Designing a nanobody against ribosomal protein eL33

Our target is eL33, a protein of the large ribosomal subunit of the archaeon Ignisphaera aggregans.

Target sequence: MSYVSSSTRGIIIGYRKSRARQYCNQVLVKLFTDPKNVARFIGANVVVKDFYNNIYRGRVVRVHSYRNCVVIARFKPNIPGQAIGLYVDLFKT

Starting nanobody: QVQLVESGGGLVQAGGSLRLSCAASGSTLSKKFTGWYRQAPGKQRELVAAINIYGSTEYADSVKGRFTLSRDNAKNTVYLQMNSLKPEDTAVYYCNVFGRDNYWGQGTQVTVSS

The site is a face of strands and loops, where the target's Ile11, Phe32, Phe51 and Tyr87 lie among the basic Arg9 and Lys30, the polar Asn68 and the backbone of residues 82 to 85. Numbering is sequential along each chain. None of these binders has been made or assayed, so every structure and outcome is a computed prediction. Each step mutates the incumbent, meaning the best nanobody so far, and is compared with it.

Step 1. We begin in CDR3 with p.Phe98Ile, replacing a ring that rests against the target's Lys30. The modelled interface deteriorates sharply, and no reliable pose emerges. The shorter, branched side chain may cover too little of the lysine's hydrocarbon stem in this setting.

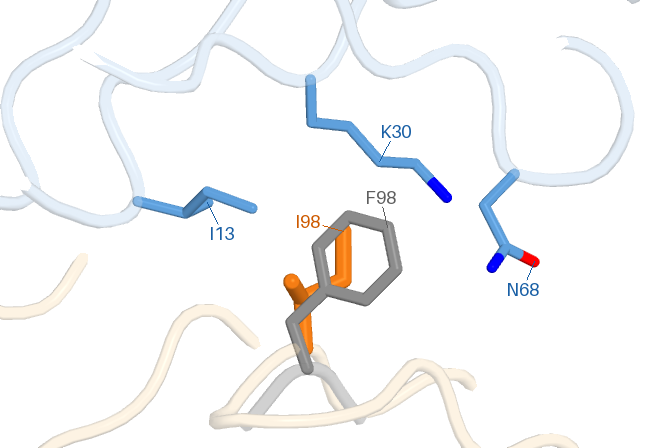
Mutation p.Phe98Ile, overlaid on the incumbent's pose near target Ile13, Lys30 and Asn68, with the old side chain gray, the new one orange and target residues blue. In every panel, a dashed line is a polar contact in that particular model; the discussion ignores those that don't recur across predictions.

Step 2. In CDR2 we try p.Ile53Phe/p.Tyr54Trp. Ile53 grazes the target's Ile84, while Tyr54 packs against target Phe51, Gly85 and Leu86 and hydrogen-bonds to the backbone of Gln82 and Ile84. Predicted binding is much weaker, with no dependable placement. Losing the tyrosine hydroxyl could be responsible, as could the added bulk.

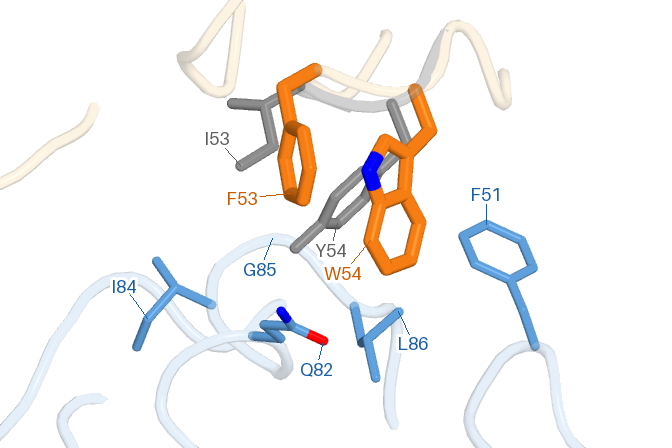
Mutations p.Ile53Phe/p.Tyr54Trp beside target Phe51, Gln82 and Ile84.

Step 3. Next comes p.Phe33Asp/p.Ser56Ile/p.Glu58Ala/p.Asn102Asp. Phe33 lies on the target's Ile11, Ser56 and Glu58 touch target Tyr87, Glu58 forms a salt bridge with target Arg9, and Asn102 bonds to target Asn68. The result is a large predicted loss and an uncertain pose. A charge beside the nonpolar isoleucine may be costly, but the mutations cannot be separated.

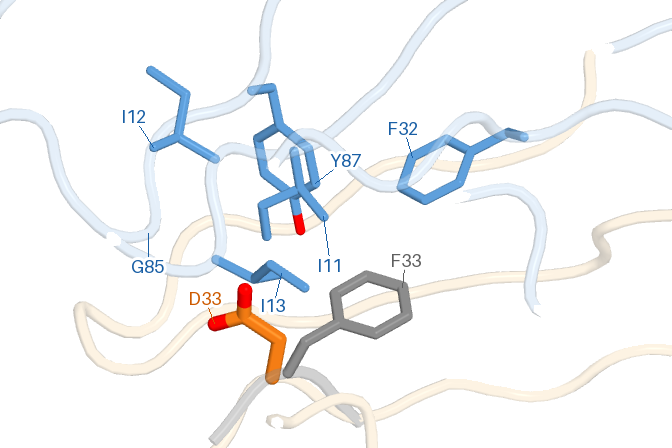
Mutation p.Phe33Asp, overlaid on the incumbent's pose near target Ile11, Phe32 and Tyr87.

Step 4. With p.Asn96Gln/p.Phe98Tyr we alter two neighbours of the target's Lys30, which Asn96 brushes and Phe98 leans on. The variant is inferior by the score. It has no trustworthy pose, so contacts cannot tell us why.

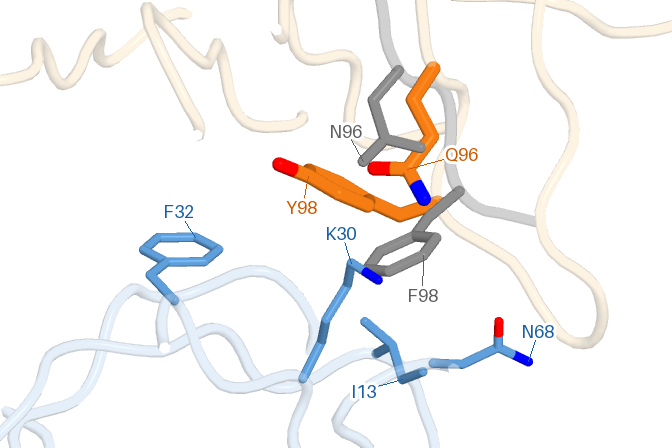
Mutations p.Asn96Gln/p.Phe98Tyr near target Lys30, Phe32 and Asn68.

Step 5. Now p.Asn102Asp stands alone, at a residue that touches and hydrogen-bonds to the target's Asn68. Predicted binding is essentially unchanged, and the incumbent stays. The aspartate gains a salt bridge to target Lys30 and still touches Asn68, but loses the hydrogen bond, probably an even trade.

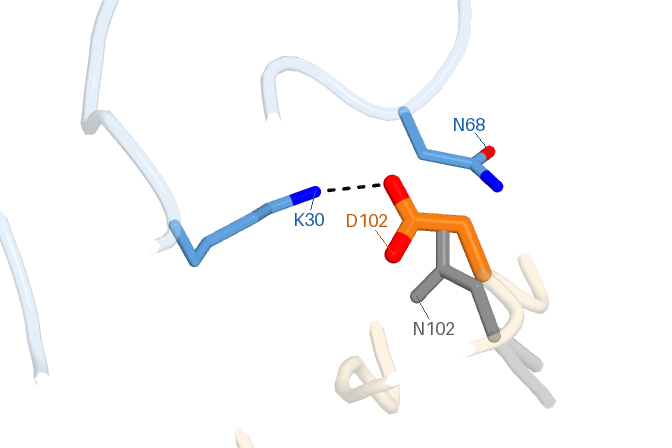
Mutation p.Asn102Asp with target Lys30 and Asn68.

Step 6. Consider p.Phe33Met/p.Ala50Leu/p.Tyr54Gly/p.Ser56Val. Phe33 covers target Ile11, Ala50 skims target Tyr87, Ser56 makes a backbone bond to that tyrosine, and Tyr54 reaches from target Phe51 to Gln82. The set is predicted to destabilize the complex severely, leaving no clear binding mode. Removing the whole Tyr54 side chain is one plausible cause.

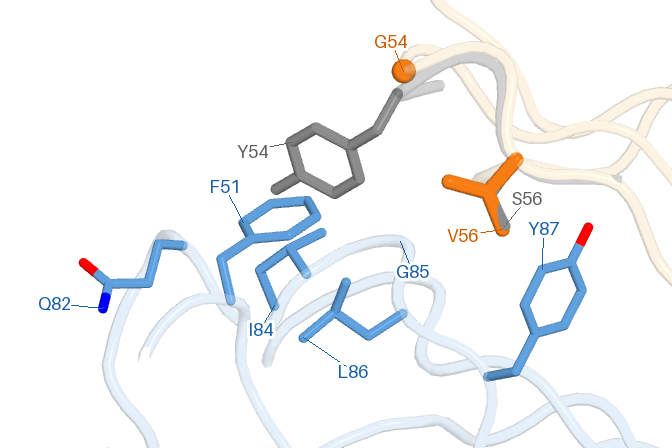
Mutations p.Tyr54Gly/p.Ser56Val, overlaid on the incumbent's pose near target Phe51, Leu86 and Tyr87.

Step 7. Mutation p.Asn102Gly removes the amide that bonds to the target's Asn68. Predicted binding weakens and the pose becomes uncertain. Since aspartate is tolerated here, the position may need a short polar side chain, or glycine may loosen the loop.

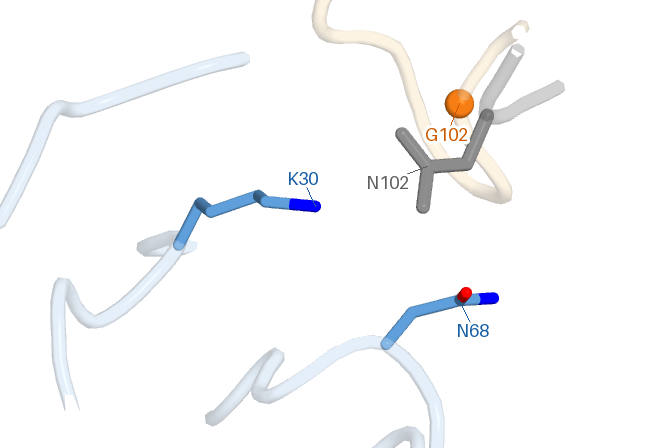
Mutation p.Asn102Gly with target Lys30 and Asn68.

Step 8. We exchange two aromatics in p.Tyr54Phe/p.Phe98Trp. Tyr54 bonds to the backbone of target Gln82 and Ile84, and Phe98 sits on target Lys30. This design is far inferior by the score and cannot be placed reliably. Either the missing hydroxyl or the larger indole might explain it.

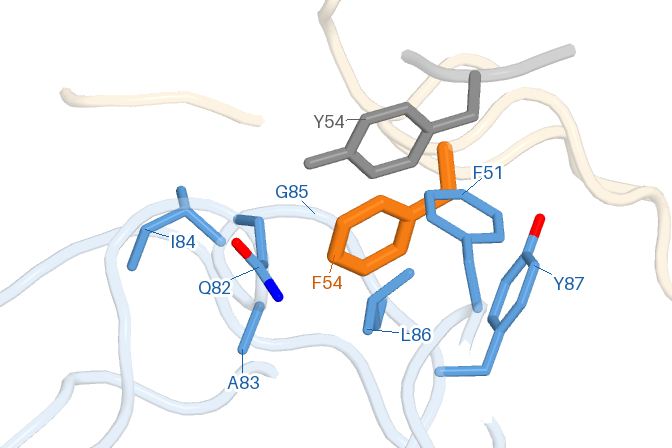
Mutation p.Tyr54Phe, overlaid on the incumbent's pose near target Phe51, Gln82 and Ile84.

Step 9. In CDR1, p.Phe33Asn replaces the ring lying on the target's Ile11 with a small amide. The modelled interface improves greatly, and this becomes the incumbent. Asn33 still touches Ile11. Asn102 stops packing against target Asn68 but keeps its hydrogen bond, and Phe98 now reaches target Ile11 and Phe32 as well as Lys30. Perhaps the smaller, neutral residue lets its neighbours settle closer.

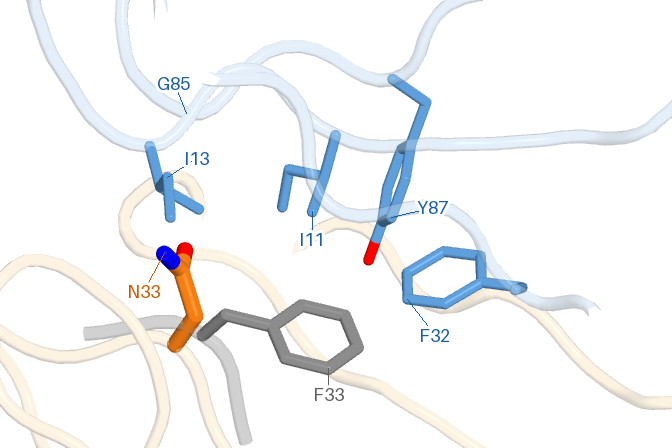
Mutation p.Phe33Asn near target Ile11, Ile13 and Phe32.

Step 10. We move to p.Asn33Arg/p.Asn52Trp/p.Tyr54Leu/p.Gly99Asn. Asn33 touches target Ile11, Asn52 bonds to target Gly85 and Tyr87, Tyr54 spans the patch by target Phe51, and Gly99 grazes target Ile13. A heavy predicted loss follows, without a credible pose. Crowding and lost CDR2 hydrogen bonds could both contribute.

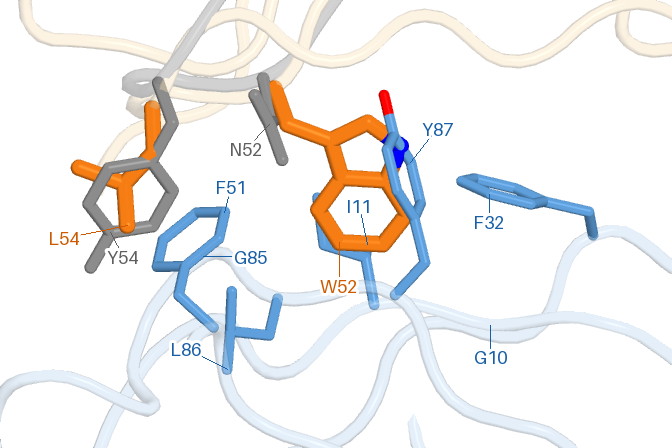
Mutations p.Asn52Trp/p.Tyr54Leu, overlaid on the incumbent's pose near target Phe51, Gly85 and Tyr87.

Step 11. We revisit p.Phe98Ile, now that the ring contacts target Ile11, Lys30 and Phe32. Predicted binding is weaker. Isoleucine keeps only Lys30, and the binder's Ile53 leaves target Gly85. New hydrogen bonds, from Gly99 and Asn102 to target Lys30 and from Arg100 to target Asn68, apparently fail to repay the lost packing.

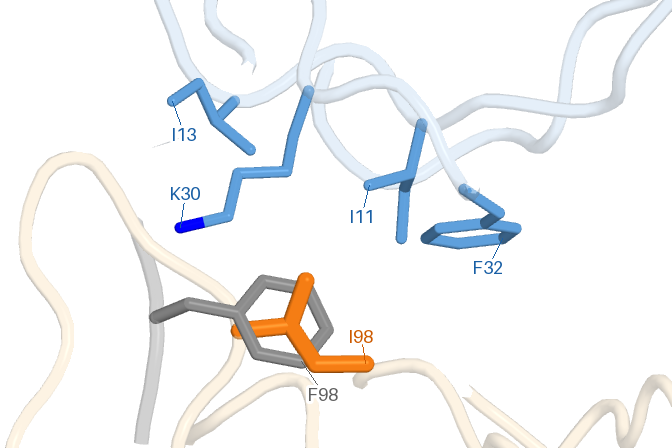
Mutation p.Phe98Ile among target Ile11, Lys30 and Phe32.

Step 12. Mutation p.Phe98Val shrinks the same ring further, facing the same target residues. The modelled interface deteriorates badly, and no convincing pose remains. Valine is probably too short to span this surface.

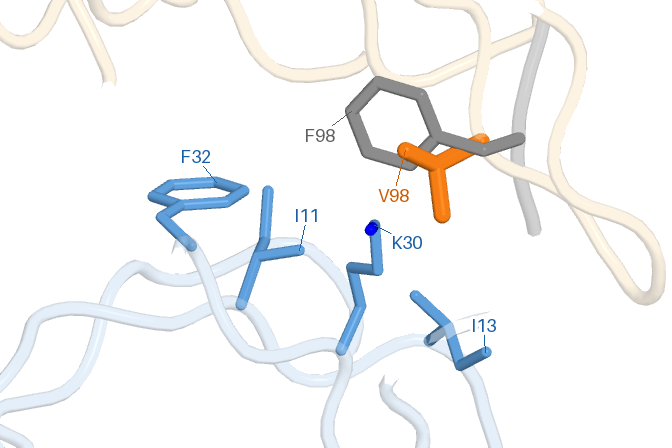
Mutation p.Phe98Val among target Ile11, Lys30 and Phe32.

Step 13. In p.Phe98Gln/p.Asn102Gln, glutamines replace that ring and the amide bonded to the target's Asn68. The pair is predicted to destabilize the complex strongly, and its placement is unresolved. A polar group at 98 may suit the nonpolar patch poorly, though the longer residue at 102 could also matter.

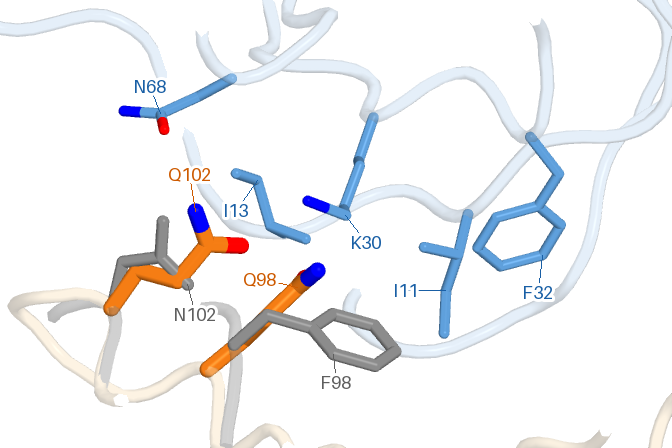
Mutations p.Phe98Gln/p.Asn102Gln, overlaid on the incumbent's pose near target Lys30, Phe32 and Asn68.

Step 14. Back in CDR2, we try p.Ser56Val/p.Glu58Leu. Ser56 makes a backbone bond to the target's Tyr87, while Glu58 touches that ring and pairs with target Arg9. We get a predicted gain, and both mutations are carried forward. Val56 retains the backbone bond and packs against target Phe51 and Tyr87, and Leu58 lies against target Arg9, Phe32 and Tyr87. Together, their nonpolar contacts seem to outweigh the salt bridge.

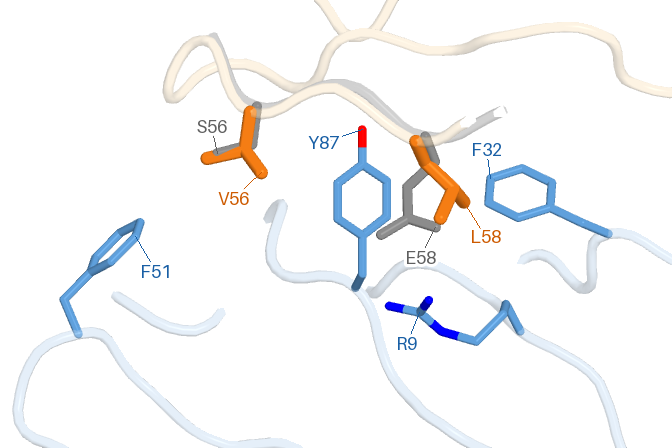
Mutations p.Ser56Val/p.Glu58Leu with target Arg9, Phe32, Phe51 and Tyr87.

Step 15. Next is p.Ile53Phe/p.Tyr54Leu. Ile53 rests on target Gly85, and Tyr54 packs from target Phe51 to Leu86 while bonding to the backbone of Gln82 and Ile84. The variant is inferior by the score. Phe53 adds contact with target Ile84, but Leu54 retains only Phe51, and Asn33 leaves target Ile11. Leucine lacks both the reach and the hydroxyl of tyrosine, which likely contributes.

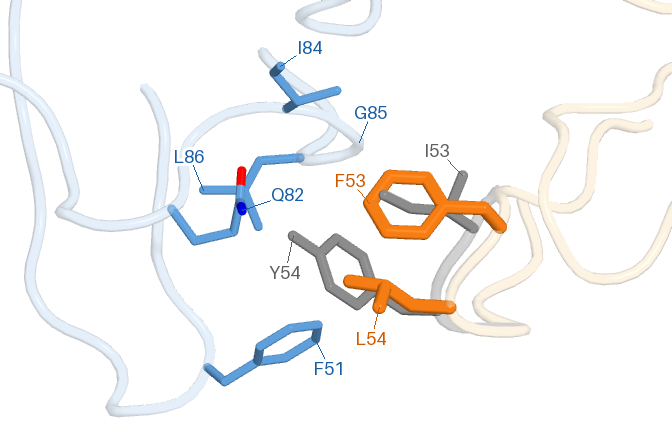
Mutations p.Ile53Phe/p.Tyr54Leu beside target Phe51, Gln82, Ile84 and Gly85.

Step 16. Mutations p.Asn33Leu/p.Phe98Tyr change two residues that share the target's Ile11, with Phe98 also on target Lys30 and Phe32. The modelled interface deteriorates. Leu33 now contacts that whole patch, while Tyr98 touches target Ile13 and Lys30. Asn102 loses its bond to target Asn68, and Ile53 loses target Gly85. The two larger side chains may be competing for room.

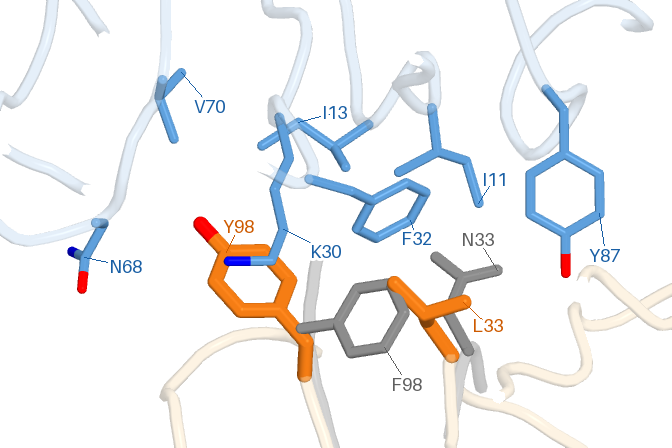
Mutations p.Asn33Leu/p.Phe98Tyr near target Ile11, Ile13, Lys30 and Phe32.

Step 17. Mutation p.Asn52Thr alters a residue that hydrogen-bonds to the backbone of target Gly85, packs against target Tyr87 and bonds to it through its own backbone. Predicted binding is far weaker, with no reliable pose. The shorter, branched threonine probably cannot reproduce the amide's bond.

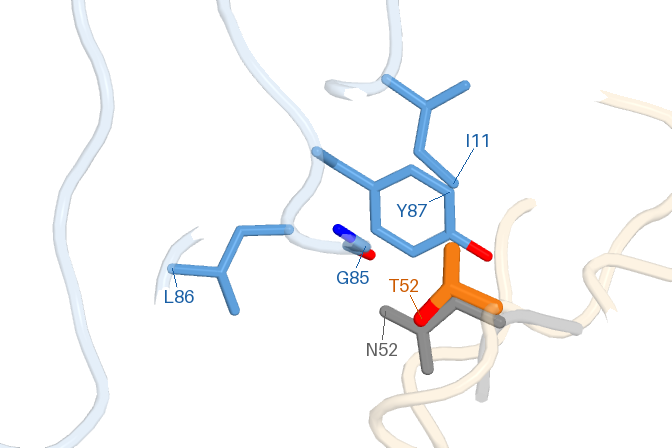
Mutation p.Asn52Thr, overlaid on the incumbent's pose near target Gly85, Leu86 and Tyr87.

Step 18. With p.Asn52Ser/p.Phe98Leu we change that same link to target Gly85 and the ring on target Ile11, Lys30 and Phe32. The predicted loss is large and the pose doubtful. This fits a need for asparagine at 52, although Leu98 may share the responsibility.

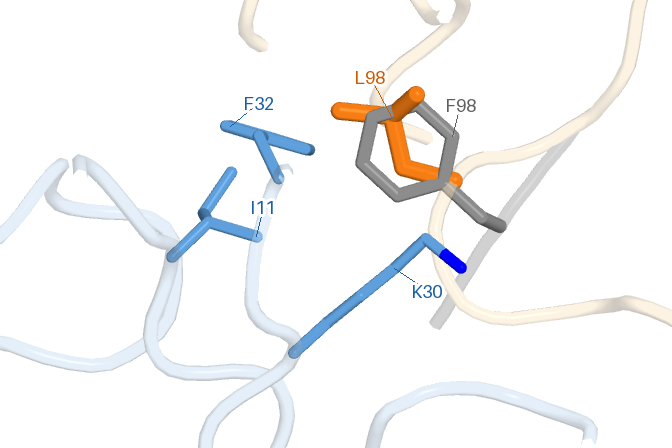
Mutation p.Phe98Leu, overlaid on the incumbent's pose near target Ile11, Lys30 and Phe32.

Step 19. We combine p.Thr34Met/p.Ile53Lys/p.Phe98Ile/p.Asn102Asp. Thr34 has no consistent target contact, Ile53 touches target Gly85, Phe98 covers the patch around target Lys30, and Asn102 bonds to target Asn68. The set is predicted to stabilize the complex and becomes the incumbent. Met34 likewise makes no lasting contact. Lys53 bonds to the backbone of target Ile84, while Tyr54 gives up that bond and its contact with target Gly85. Ala50 now packs against target Tyr87.

In CDR3, Ile98 touches target Lys30 and Phe32, and Asp102 forms a salt bridge with that lysine. Gly99 makes a backbone bond to Lys30, as Arg100 and Asp102 do to target Asn68. On earlier incumbents, Ile98 alone is a predicted loss and Asp102 alone is neutral, so they may cooperate here, but no single mutation can take the credit.

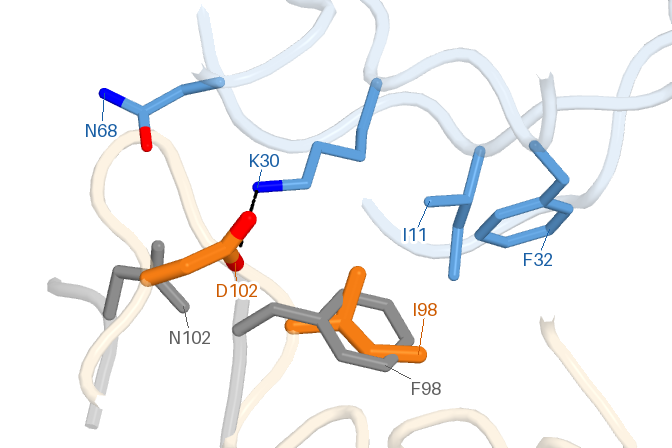
Mutations p.Phe98Ile/p.Asn102Asp with target Ile11, Lys30, Phe32 and Asn68.

The best design overall carries p.Phe33Asn/p.Thr34Met/p.Ile53Lys/p.Ser56Val/p.Glu58Leu/p.Phe98Ile/p.Asn102Asp. It is far superior to the start by the score, and its interface is modelled with confidence.

Final nanobody: QVQLVESGGGLVQAGGSLRLSCAASGSTLSKKNMGWYRQAPGKQRELVAAINKYGVTLYADSVKGRFTLSRDNAKNTVYLQMNSLKPEDTAVYYCNVIGRDDYWGQGTQVTVSS

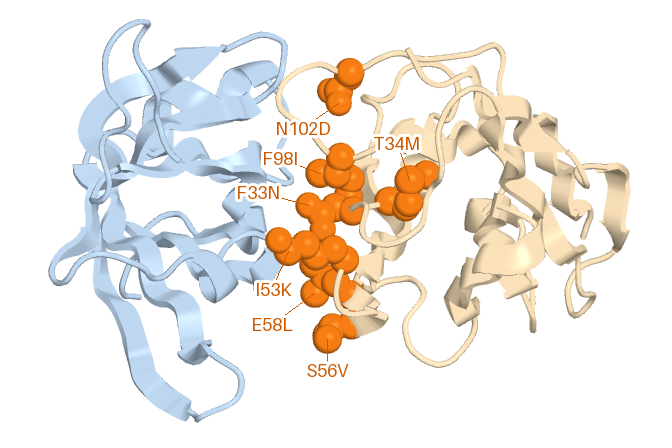
The final complex, with the target pale blue, the binder pale orange and side chains that differ from the start as orange spheres.

So what does this target want? In CDR2, the predictions favor Asn52 and Tyr54 for hydrogen bonds to the target backbone around Gln82 and Gly85, with the tyrosine ring on target Phe51. Every variant replacing either one fares worse, though Tyr54 is never changed alone. They favor nonpolar residues at 56 and 58 around target Tyr87, even at the cost of a salt bridge, and a small, neutral asparagine at 33 beside target Ile11.

In CDR3, they favor a sizeable nonpolar side chain at 98 against target Lys30 and Phe32: phenylalanine, or isoleucine when accompanied by Met34, Lys53 and Asp102. Position 102 suits asparagine or aspartate, within reach of target Asn68 and Lys30. The predictions argue against a bulky ring at 33, threonine at 52, valine at 98 and glycine at 102, and against assuming that a mutation behaves the same way in every background.